One tryptophan sits among the charged and oily side chains of the site we are looking at. It belongs to a largely helical patch on our target, a co-chaperone DjlA N-terminal domain-containing protein from Hyphomicrobiales. Our binder is a nanobody.

Here is the target: MLDRFLSLITDLTEGPQEAFGDDDYRLAAAALLVHVMAVDGRVSDTERARIEAVLASGFALSAADTGRLIERAIDAEASADSWTSFADLLAKRLDEDGRRRIVDMMWSVVLADGAAAELEEAVVERAAALMGVEAPRR

And here is the starting nanobody: QVQLQESGGGLVQAGGSLRLSCAASGNISSIFFMGWYRQAPGKEREFVAAIFNADLISYADSVKGRFTISRDNAKNTVYLQMNSLKPEDTAVYYCASGSFAYWGQGTQVTVSS

This is the structural model for those sequences.
């Protein structure tokens, strides 16, 4: 009885939760952000906070929804055979402006401290190429 | 298509200030970030500063505290206020936008001793 009442209050105060299903492009985008920051195979709390700010701003998500998205993205990135599958999904689901927005979010993450590591830069450039939005030249 | 035009470069004494402008025109609704890069003779192009969607701003360590990036959405223009200039800031400064799909032609900044 009490537990059901508390659940109802929680639902009313927090609103509907985002599901972030396997085909949600926001999940694929978040998984790319997790991948580019997890060069040693995991994401630190500092790196997670940076990704959280980018996702919340980029997708206009609440803090609660952003947290759920990141947890799903960590699992999806860890389970994928190749991170390029996320870029491929985004290429199928988004128009050119949407794909550029995702690449811009990746650049925001890797440039947060004022310089991208070479490996991070290479991942972003390859993702942009896979999504057909690579830079003309440097 | 987006066109980027830099302005505000010039010759200045060390310790001086300049303000660079990058005006965007064309299909500007597709612009998600604008940033500044610079290239000194014989060196690779290096990141200086960028302003991304919302309030996310990044600076290279070499310019933190001296340079300030800002945006005027009404004019579709990004500014780089450069204070306490040093001879090592001498370079061509380029504006870039939209996943680096669009680049300006560059503006020369020369800081004399």
């Amino acid at each position: 009885m009490l537990d059901r009442f508390l659940s109802l209050i929680t639902d009313l105060t927090e609103g509907p939760q985002e599901a972030f299903g396997d085909d949600d492009y926001r999940l694929a985008a978040a998984a790319l952000l997790v991948h580019v920051m997890a060069v040693d195979g995991r994401v630190s709390d500092t790196e997670r906070a940076r990704i959280e700010a980018v996702l919340a701003s980029g997708f206009a998500l609440s803090a609660a929804d952003t947290g759920r998205l990141i947890e799903r993205a960590i699992d999806a990135e860890a389970s994928a055979d190749s991170w390029t599958s996320f870029a491929d999904l985004l290429a199928k689901r988004l128009d050119e402006d949407g794909r550029r927005r995702i690449v811009d979010m990746m650049w925001s993450v890797v440039l947060a401290d004022g310089a991208a590591a070479e490996l991070e830069e290479a991942v972003v450039e390859r993702a942009a190429a896979l999504m057909g939005v690579e830079a003309p030249r440097r | 298509q987006v066109q980027l035009q830099e302005s505000g470069g010039g010759l200045v004494q060390a310790g001086g200030s300049l303000r660079l402008s990058c005006a965007a025109s064309g299909n500007i609704s597709s612009i998600f970030f604008m940033g500044w890069y610079r290239q000194a003779p014989g060196k690779e192009r290096e990141f200086v500063a960028a302003i991304f969607n919302a309030d996310l701003i990044s600076y290279a360590d070499s310019v933190k505290g001296r340079f300030t990036i800002s945006r005027d959405n009404a004019k579709n223009t990004v500014y780089l206020q450069m204070n306490s200039l040093k001879p090592e800031d001498t370079a061509v400064y380029y504006c870039a936008s939209g996943s680096f799909a669009y680049w300006g032609q560059g503006t020369q900044v020369t800081v004399s001793s």

Residues are numbered sequentially along each chain, not by an antibody scheme. Every structure and binding effect here is computed, and only experiments could confirm them. At each step we compare a variant with the incumbent, the best design so far.

## Step 1: L56P

We begin with L56P in the binder's CDR2 loop, where leucine rests against the target's Ala53 and Val54. The change seems to hurt predicted binding badly. No reliable bound arrangement emerges, perhaps because proline restricts the backbone and lacks leucine's reach.

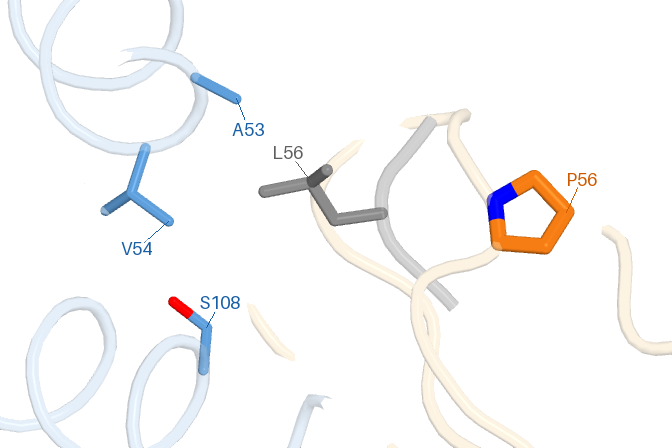
L56P near target Ala53 and Val54, with the old side chain gray, the new one orange and the target's residues blue. The close-ups each come from a single predicted structure, whose polar contacts are dashed; the text goes by what most predictions agree on, which may be fewer bonds.

## Step 2: F32Y

In CDR1, F32Y adds a hydroxyl to a ring lying against the target's Asp97, Arg101 and Asp104. After this change, the binder is predicted to bind tighter, and it becomes the incumbent. Tyrosine keeps Arg101 and Asp104 and exchanges Asp97 for Met105. A ring with a polar tip plausibly suits these charged surroundings.

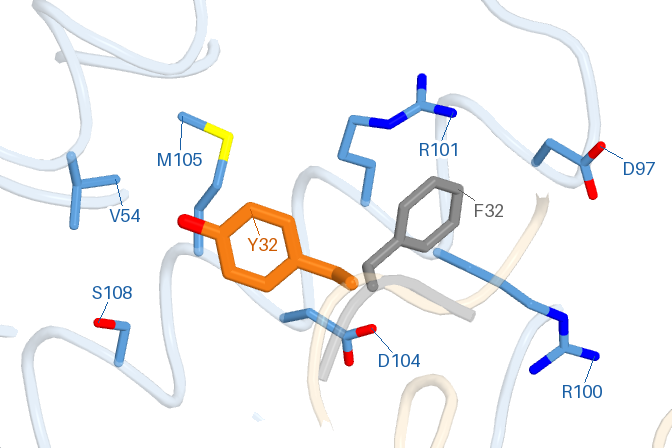
F32Y with target Asp97, Arg101, Asp104 and Met105.

## Step 3: F52H

F52H replaces a CDR2 phenylalanine that touches the target's Trp107 and Ser108. The prediction classes this mutant as strongly affinity-reducing. It has no dependable docked position. Histidine is smaller and more polar, and probably fills this spot poorly.

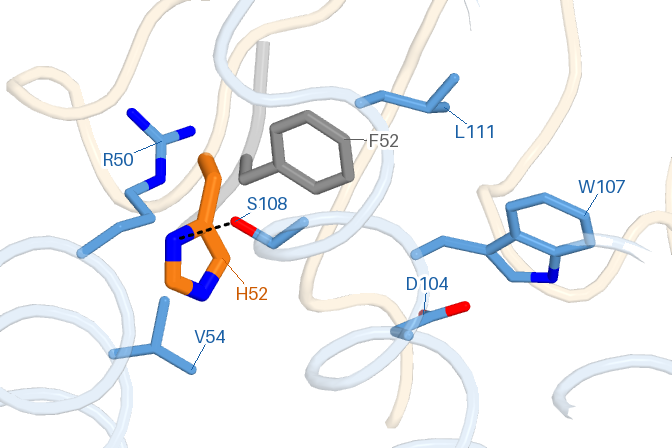
F52H with target Trp107, Ser108 and Leu111.

## Step 4: S58A

S58A removes a CDR2 hydroxyl. The serine hydrogen-bonds to the target's Arg50 and to the backbone of Leu111, a residue it also leans on. Adding this change should, by the calculation, make binding much weaker. The complex becomes uncertain, which suggests that the hydroxyl is an important link between two stretches of the target.

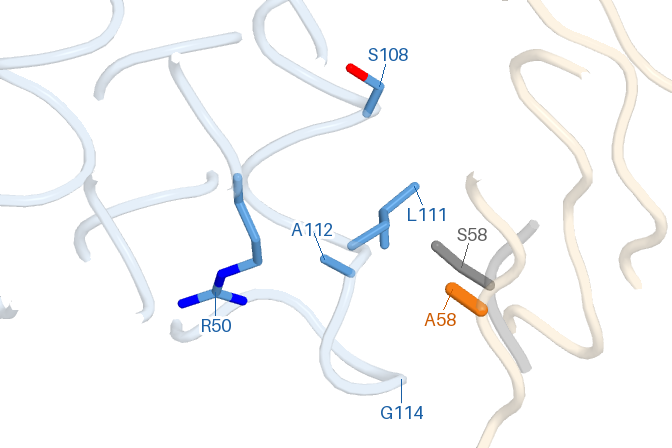
S58A with target Arg50 and Leu111.

## Step 5: N27Q and Y32D

Now two CDR1 changes come together, N27Q and Y32D. Asn27 only grazes the target's Asp97, while Tyr32 lies against Arg101, Asp104 and Met105. With this pair, the binder ends up binding far worse in the model. It shifts position, Gln27 finds no steady partner, and Asp32 sits near the target's equally negative Asp104. Repulsion and the loss of the ring are likely causes, though we cannot separate the two changes.

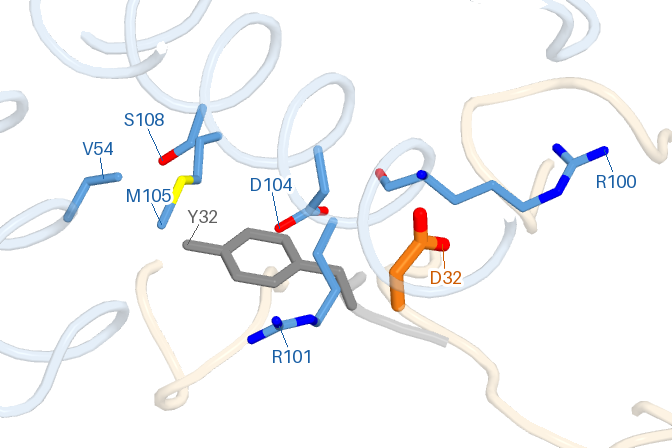
Y32D with target Arg101, Asp104 and Met105.

## Step 6: L56I

L56I moves the branch point of a side chain that now touches the target's Arg50, Ala53 and Val54. The predicted affinity exceeds that of the incumbent, so we carry Ile56 forward with Tyr32.

Isoleucine keeps Arg50 and Ala53 and trades Val54 for Ser57. The binder's Tyr32 and Phe33 gain backbone hydrogen bonds to the target's Asp104, and Phe33 meets Trp107. Meanwhile, the binder's Phe52 leaves Trp107, and Ser99 loses its bond to the target's Arg100 backbone. The benefit may come from this wider reseating.

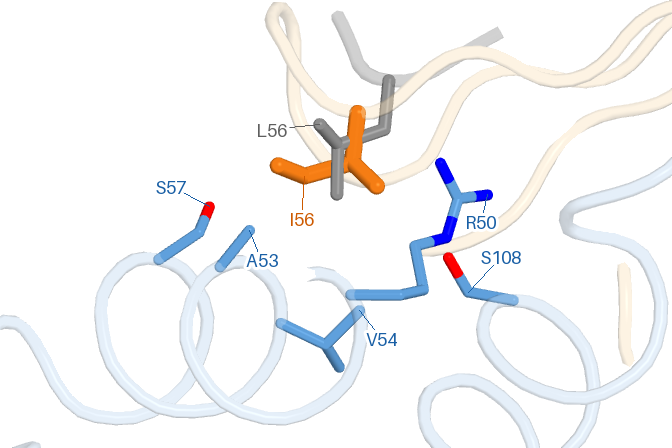
L56I with target Arg50, Ala53, Val54 and Ser57.

## Step 7: F52S

F52S removes a ring that now nestles among the target's Ser57, Gly58, Asp104, Met105 and Ser108. The change seems to do serious harm to predicted binding. The model offers no convincing complex, and serine is presumably too small to bridge these two helical stretches.

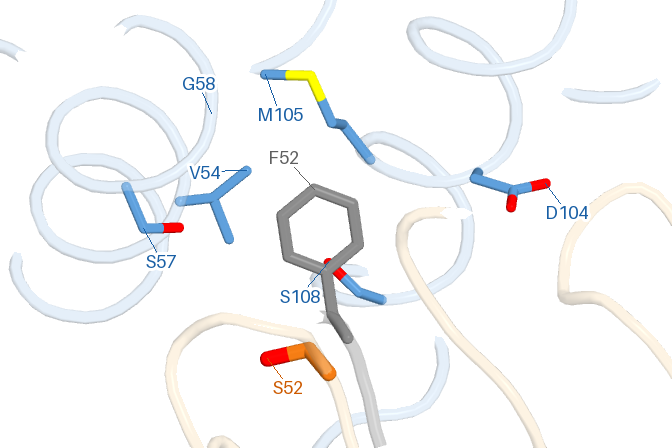
F52S with target Ser57, Gly58, Asp104, Met105 and Ser108.

## Step 8: I56M and S99A

Next we pair I56M with S99A in CDR3. Ile56 touches the target's Arg50, Ala53 and Ser57, and Ser99 makes a backbone hydrogen bond to Asp104. After these changes, the binder is expected to bind much more loosely.

Met56 lies on Ala53 and Val54, while Ala99 keeps the backbone bond and touches Val103. The binder's Tyr32 picks up the target's Met105, but both Tyr32 and Phe33 lose their backbone bonds to Asp104, and Phe33 leaves Trp107. Undoing the gains of step 6 may explain the drop, and either change could be responsible.

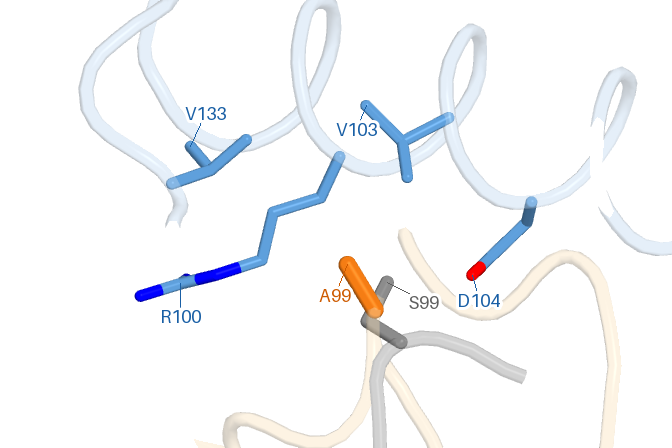
S99A with target Arg100, Val103 and Asp104.

## Step 9: S58F

S58F puts a large ring where serine bonds to the target's Arg50 and Leu111 backbone. This mutant falls in the strongly affinity-reducing class of predictions. Its placement on the target is unresolved. Like alanine, phenylalanine lacks the hydroxyl, and its bulk may add crowding.

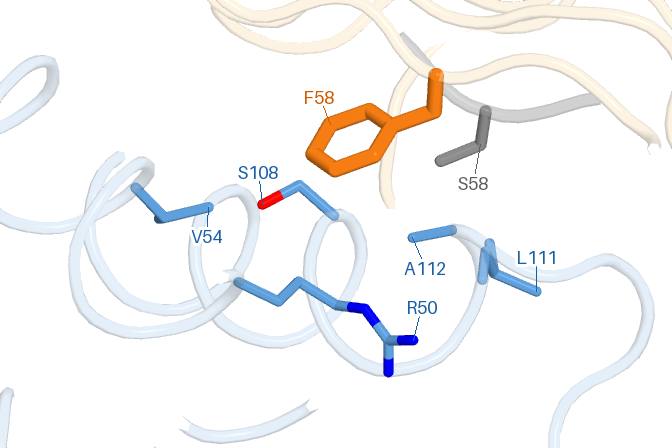
S58F with target Arg50, Leu111 and Ala112.

## Step 10: I57L

I57L alters a CDR2 residue whose backbone hydrogen-bonds to the target's Arg50. Making this change should leave predicted binding about the same, and the incumbent keeps isoleucine. Leucine preserves the bond, as we might expect when the contact runs through the main chain.

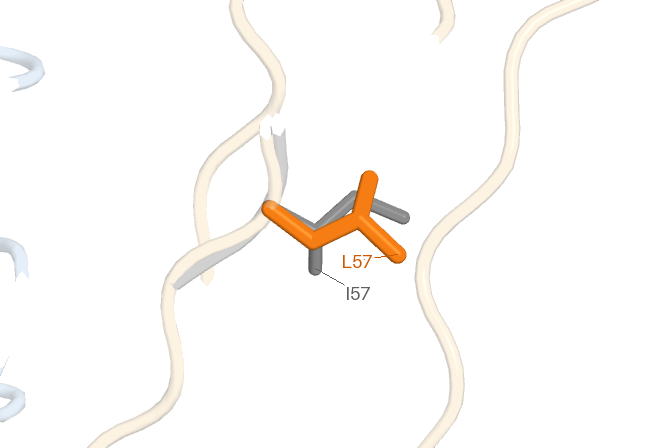
I57L, with no target residue close enough to be drawn.

## Step 11: F33L and F100Y

F33L in CDR1 comes with F100Y in CDR3. Phe33 makes a backbone bond to the target's Asp104 and touches Asp104, Trp107, Ser108 and Leu111, while Phe100 rests on Trp107. As for this pair, the modelled binder ends up binding better, and both changes join the incumbent.

Leu33 retains the bond and the packing against Asp104 and Trp107. Tyr100 merely brushes the target's Ala135, and the binder's Gly98 loses a backbone bond to Trp107. These sparser contacts do not explain the gain, and we cannot credit either change alone.

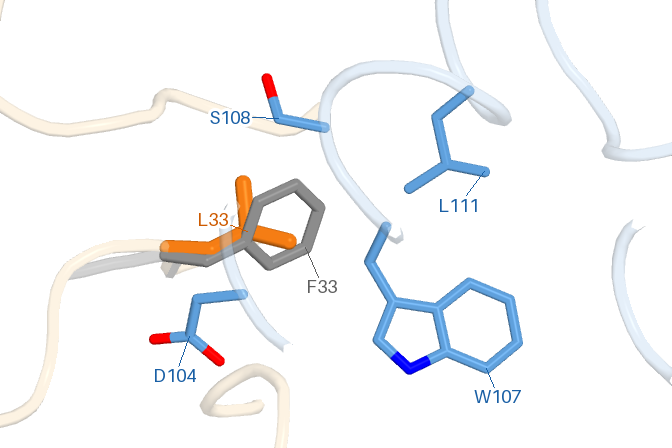
F33L with target Asp104, Trp107, Ser108 and Leu111.

## Step 12: I56S

I56S puts a small polar side chain where isoleucine covers the target's Arg50, Ala53 and Ser57. The computed affinity trails the incumbent's by a wide margin. Serine reaches only Arg50. The binder's Phe52 moves from the target's Ser57 and Gly58 to Val54, and the binder's Asn53 loses its bond to the Ser57 backbone. Isoleucine's shape apparently helps seat the whole loop.

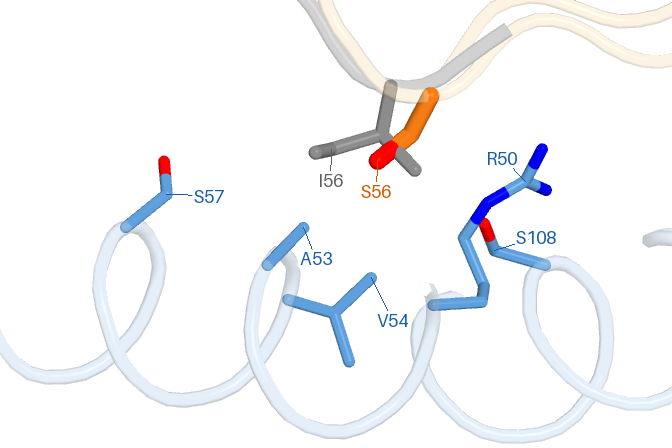
I56S with target Arg50, Ala53 and Ser57.

## Step 13: L33R

L33R introduces a positive charge where leucine touches the target's Asp104 and Trp107 and bonds to Asp104 through its backbone. The change seems very damaging to predicted binding. No trustworthy complex appears. Despite the nearby acid, a long charged side chain may fit poorly beside Trp107.

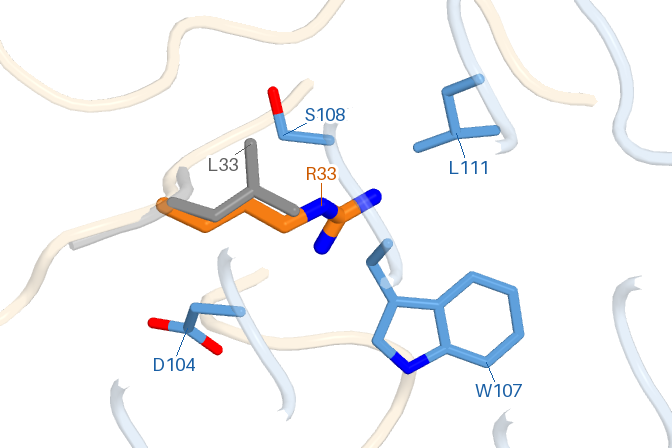
L33R, laid onto the earlier design's pose, with target Asp104 and Trp107.

## Step 14: F52W

F52W enlarges the ring held among the target's Ser57, Gly58, Asp104, Met105 and Ser108. After this change, the model has the binder holding on far more loosely.

Tryptophan keeps the last three partners but exchanges Ser57 and Gly58 for Val54, which the binder's Ile56 now touches too. The binder's Asn53 and Asp55 lose hydrogen bonds to the target's Ser57, and Tyr32 stops packing against Asp104. The larger ring probably pushes its neighbours out of place.

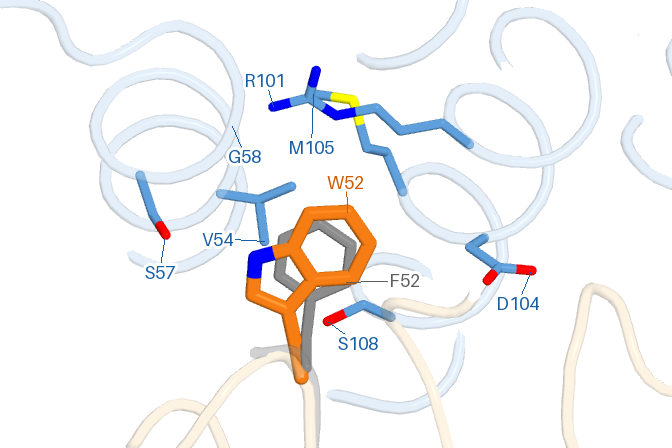
F52W with target Val54, Ser57, Gly58, Met105 and Ser108.

## Step 15: Y32F and L33F

Y32F and L33F restore the starting CDR1 rings. Both current residues make backbone bonds to the target's Asp104 and pack against it, with Tyr32 also touching Arg101 and Leu33 touching Trp107. The prediction classes this double mutant as sharply affinity-reducing. It has no secure docked position. The result fits the earlier preference for Tyr32, but the starting design docks with both phenylalanines, so context probably matters too.

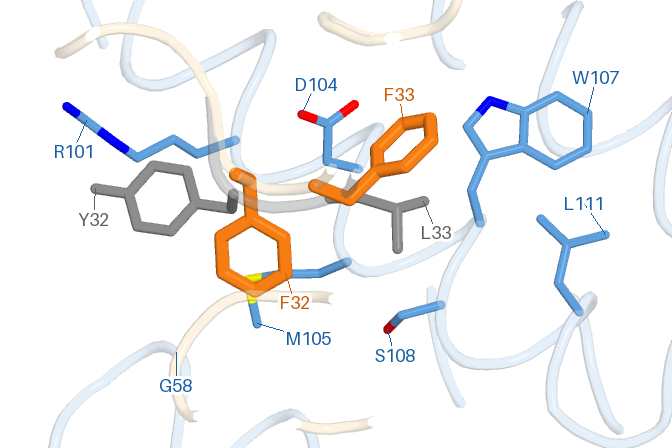
Y32F and L33F with target Arg101, Asp104 and Trp107.

## Step 16: F52K

F52K puts a flexible, charged chain in place of the ring between the target's Ser57 and Gly58 on one side and Asp104, Met105 and Ser108 on the other. Adding it is predicted to make binding much weaker. No clear binding mode results. As with histidine, serine and tryptophan, we can infer a poor match for a space that suits phenylalanine's size and nonpolar face.

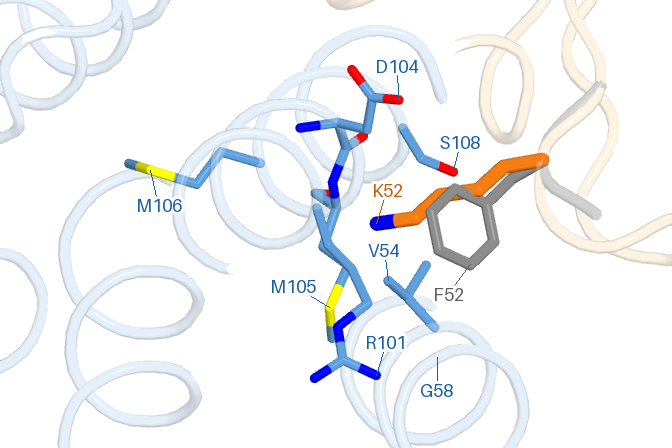
F52K, laid onto the earlier design's pose, with target Gly58, Asp104, Met105 and Ser108.

## Step 17: S30N and S99Q

S30N in CDR1 comes with S99Q. Ser30 touches the target's Asp97, and Ser99 bonds to Asp104 through both backbone and side chain. With these two, the binder ends up with far worse predicted binding. Asn30 still touches Asp97, but Gln99 gives up Asp104 to lie against Arg100 and bond to its backbone. That exchange is the likelier cause, although neither change is tested alone.

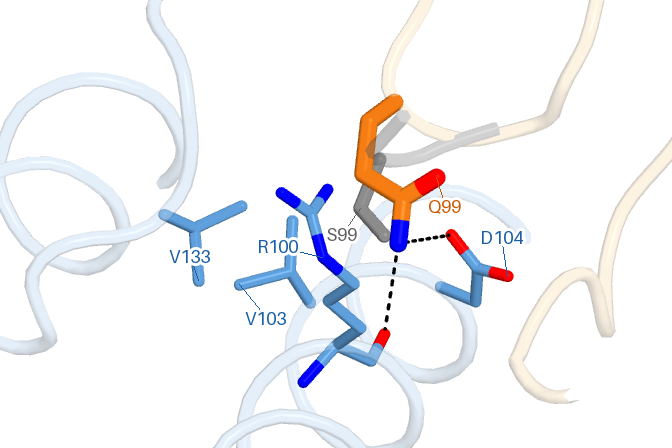
S99Q with target Arg100, Val103 and Asp104.

## What this target wants

The best design overall comes from step 11 and carries F32Y, F33L, L56I and F100Y. Its interface is modelled with confidence, and it is predicted to bind far better than the starting nanobody.

Here is its sequence: QVQLQESGGGLVQAGGSLRLSCAASGNISSIYLMGWYRQAPGKEREFVAAIFNADIISYADSVKGRFTISRDNAKNTVYLQMNSLKPEDTAVYYCASGSYAYWGQGTQVTVSS

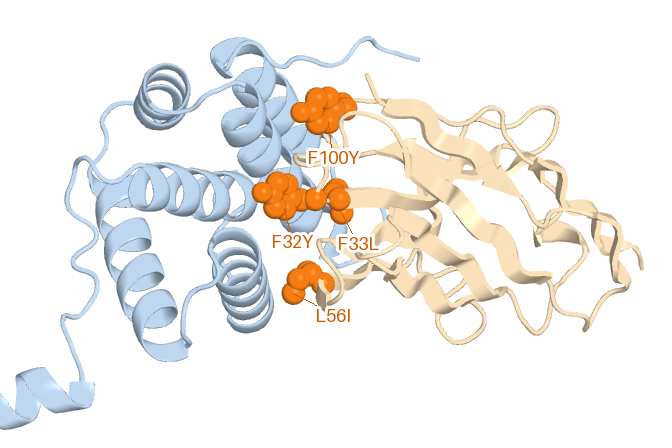
The whole final complex, with the target pale blue, the binder pale orange and the side chains that differ from the start as orange spheres.

The predictions favor a binder that surrounds the target's Asp104 with hydrogen bonds, from the backbones of binder residues 32, 33 and 99 and from the Ser99 hydroxyl. They favor tyrosine at 32 beside the target's Arg101, and an uncharged, oily side chain at 33 against Trp107. Leu33 and Tyr100 earn their place only as a pair.

In CDR2, they favor phenylalanine at 52 to span two helical stretches, isoleucine at 56 against the target's Arg50, Ala53 and Ser57, and serine at 58 to link Arg50 with Leu111. Binder position 57 works through its backbone and accepts isoleucine or leucine. The binder's Asn53 and Asp55 bond to the target's Ser57, and its framework Phe47 covers Leu111 and Gly114, though none of these three is varied.

The predictions argue against smaller, larger or charged replacements at binder position 52, proline or serine at 56, losing the hydroxyl at 58, and arginine at 33. With less certainty, since these come in pairs, they also discourage an acid at 32, methionine at 56 and replacing Ser99.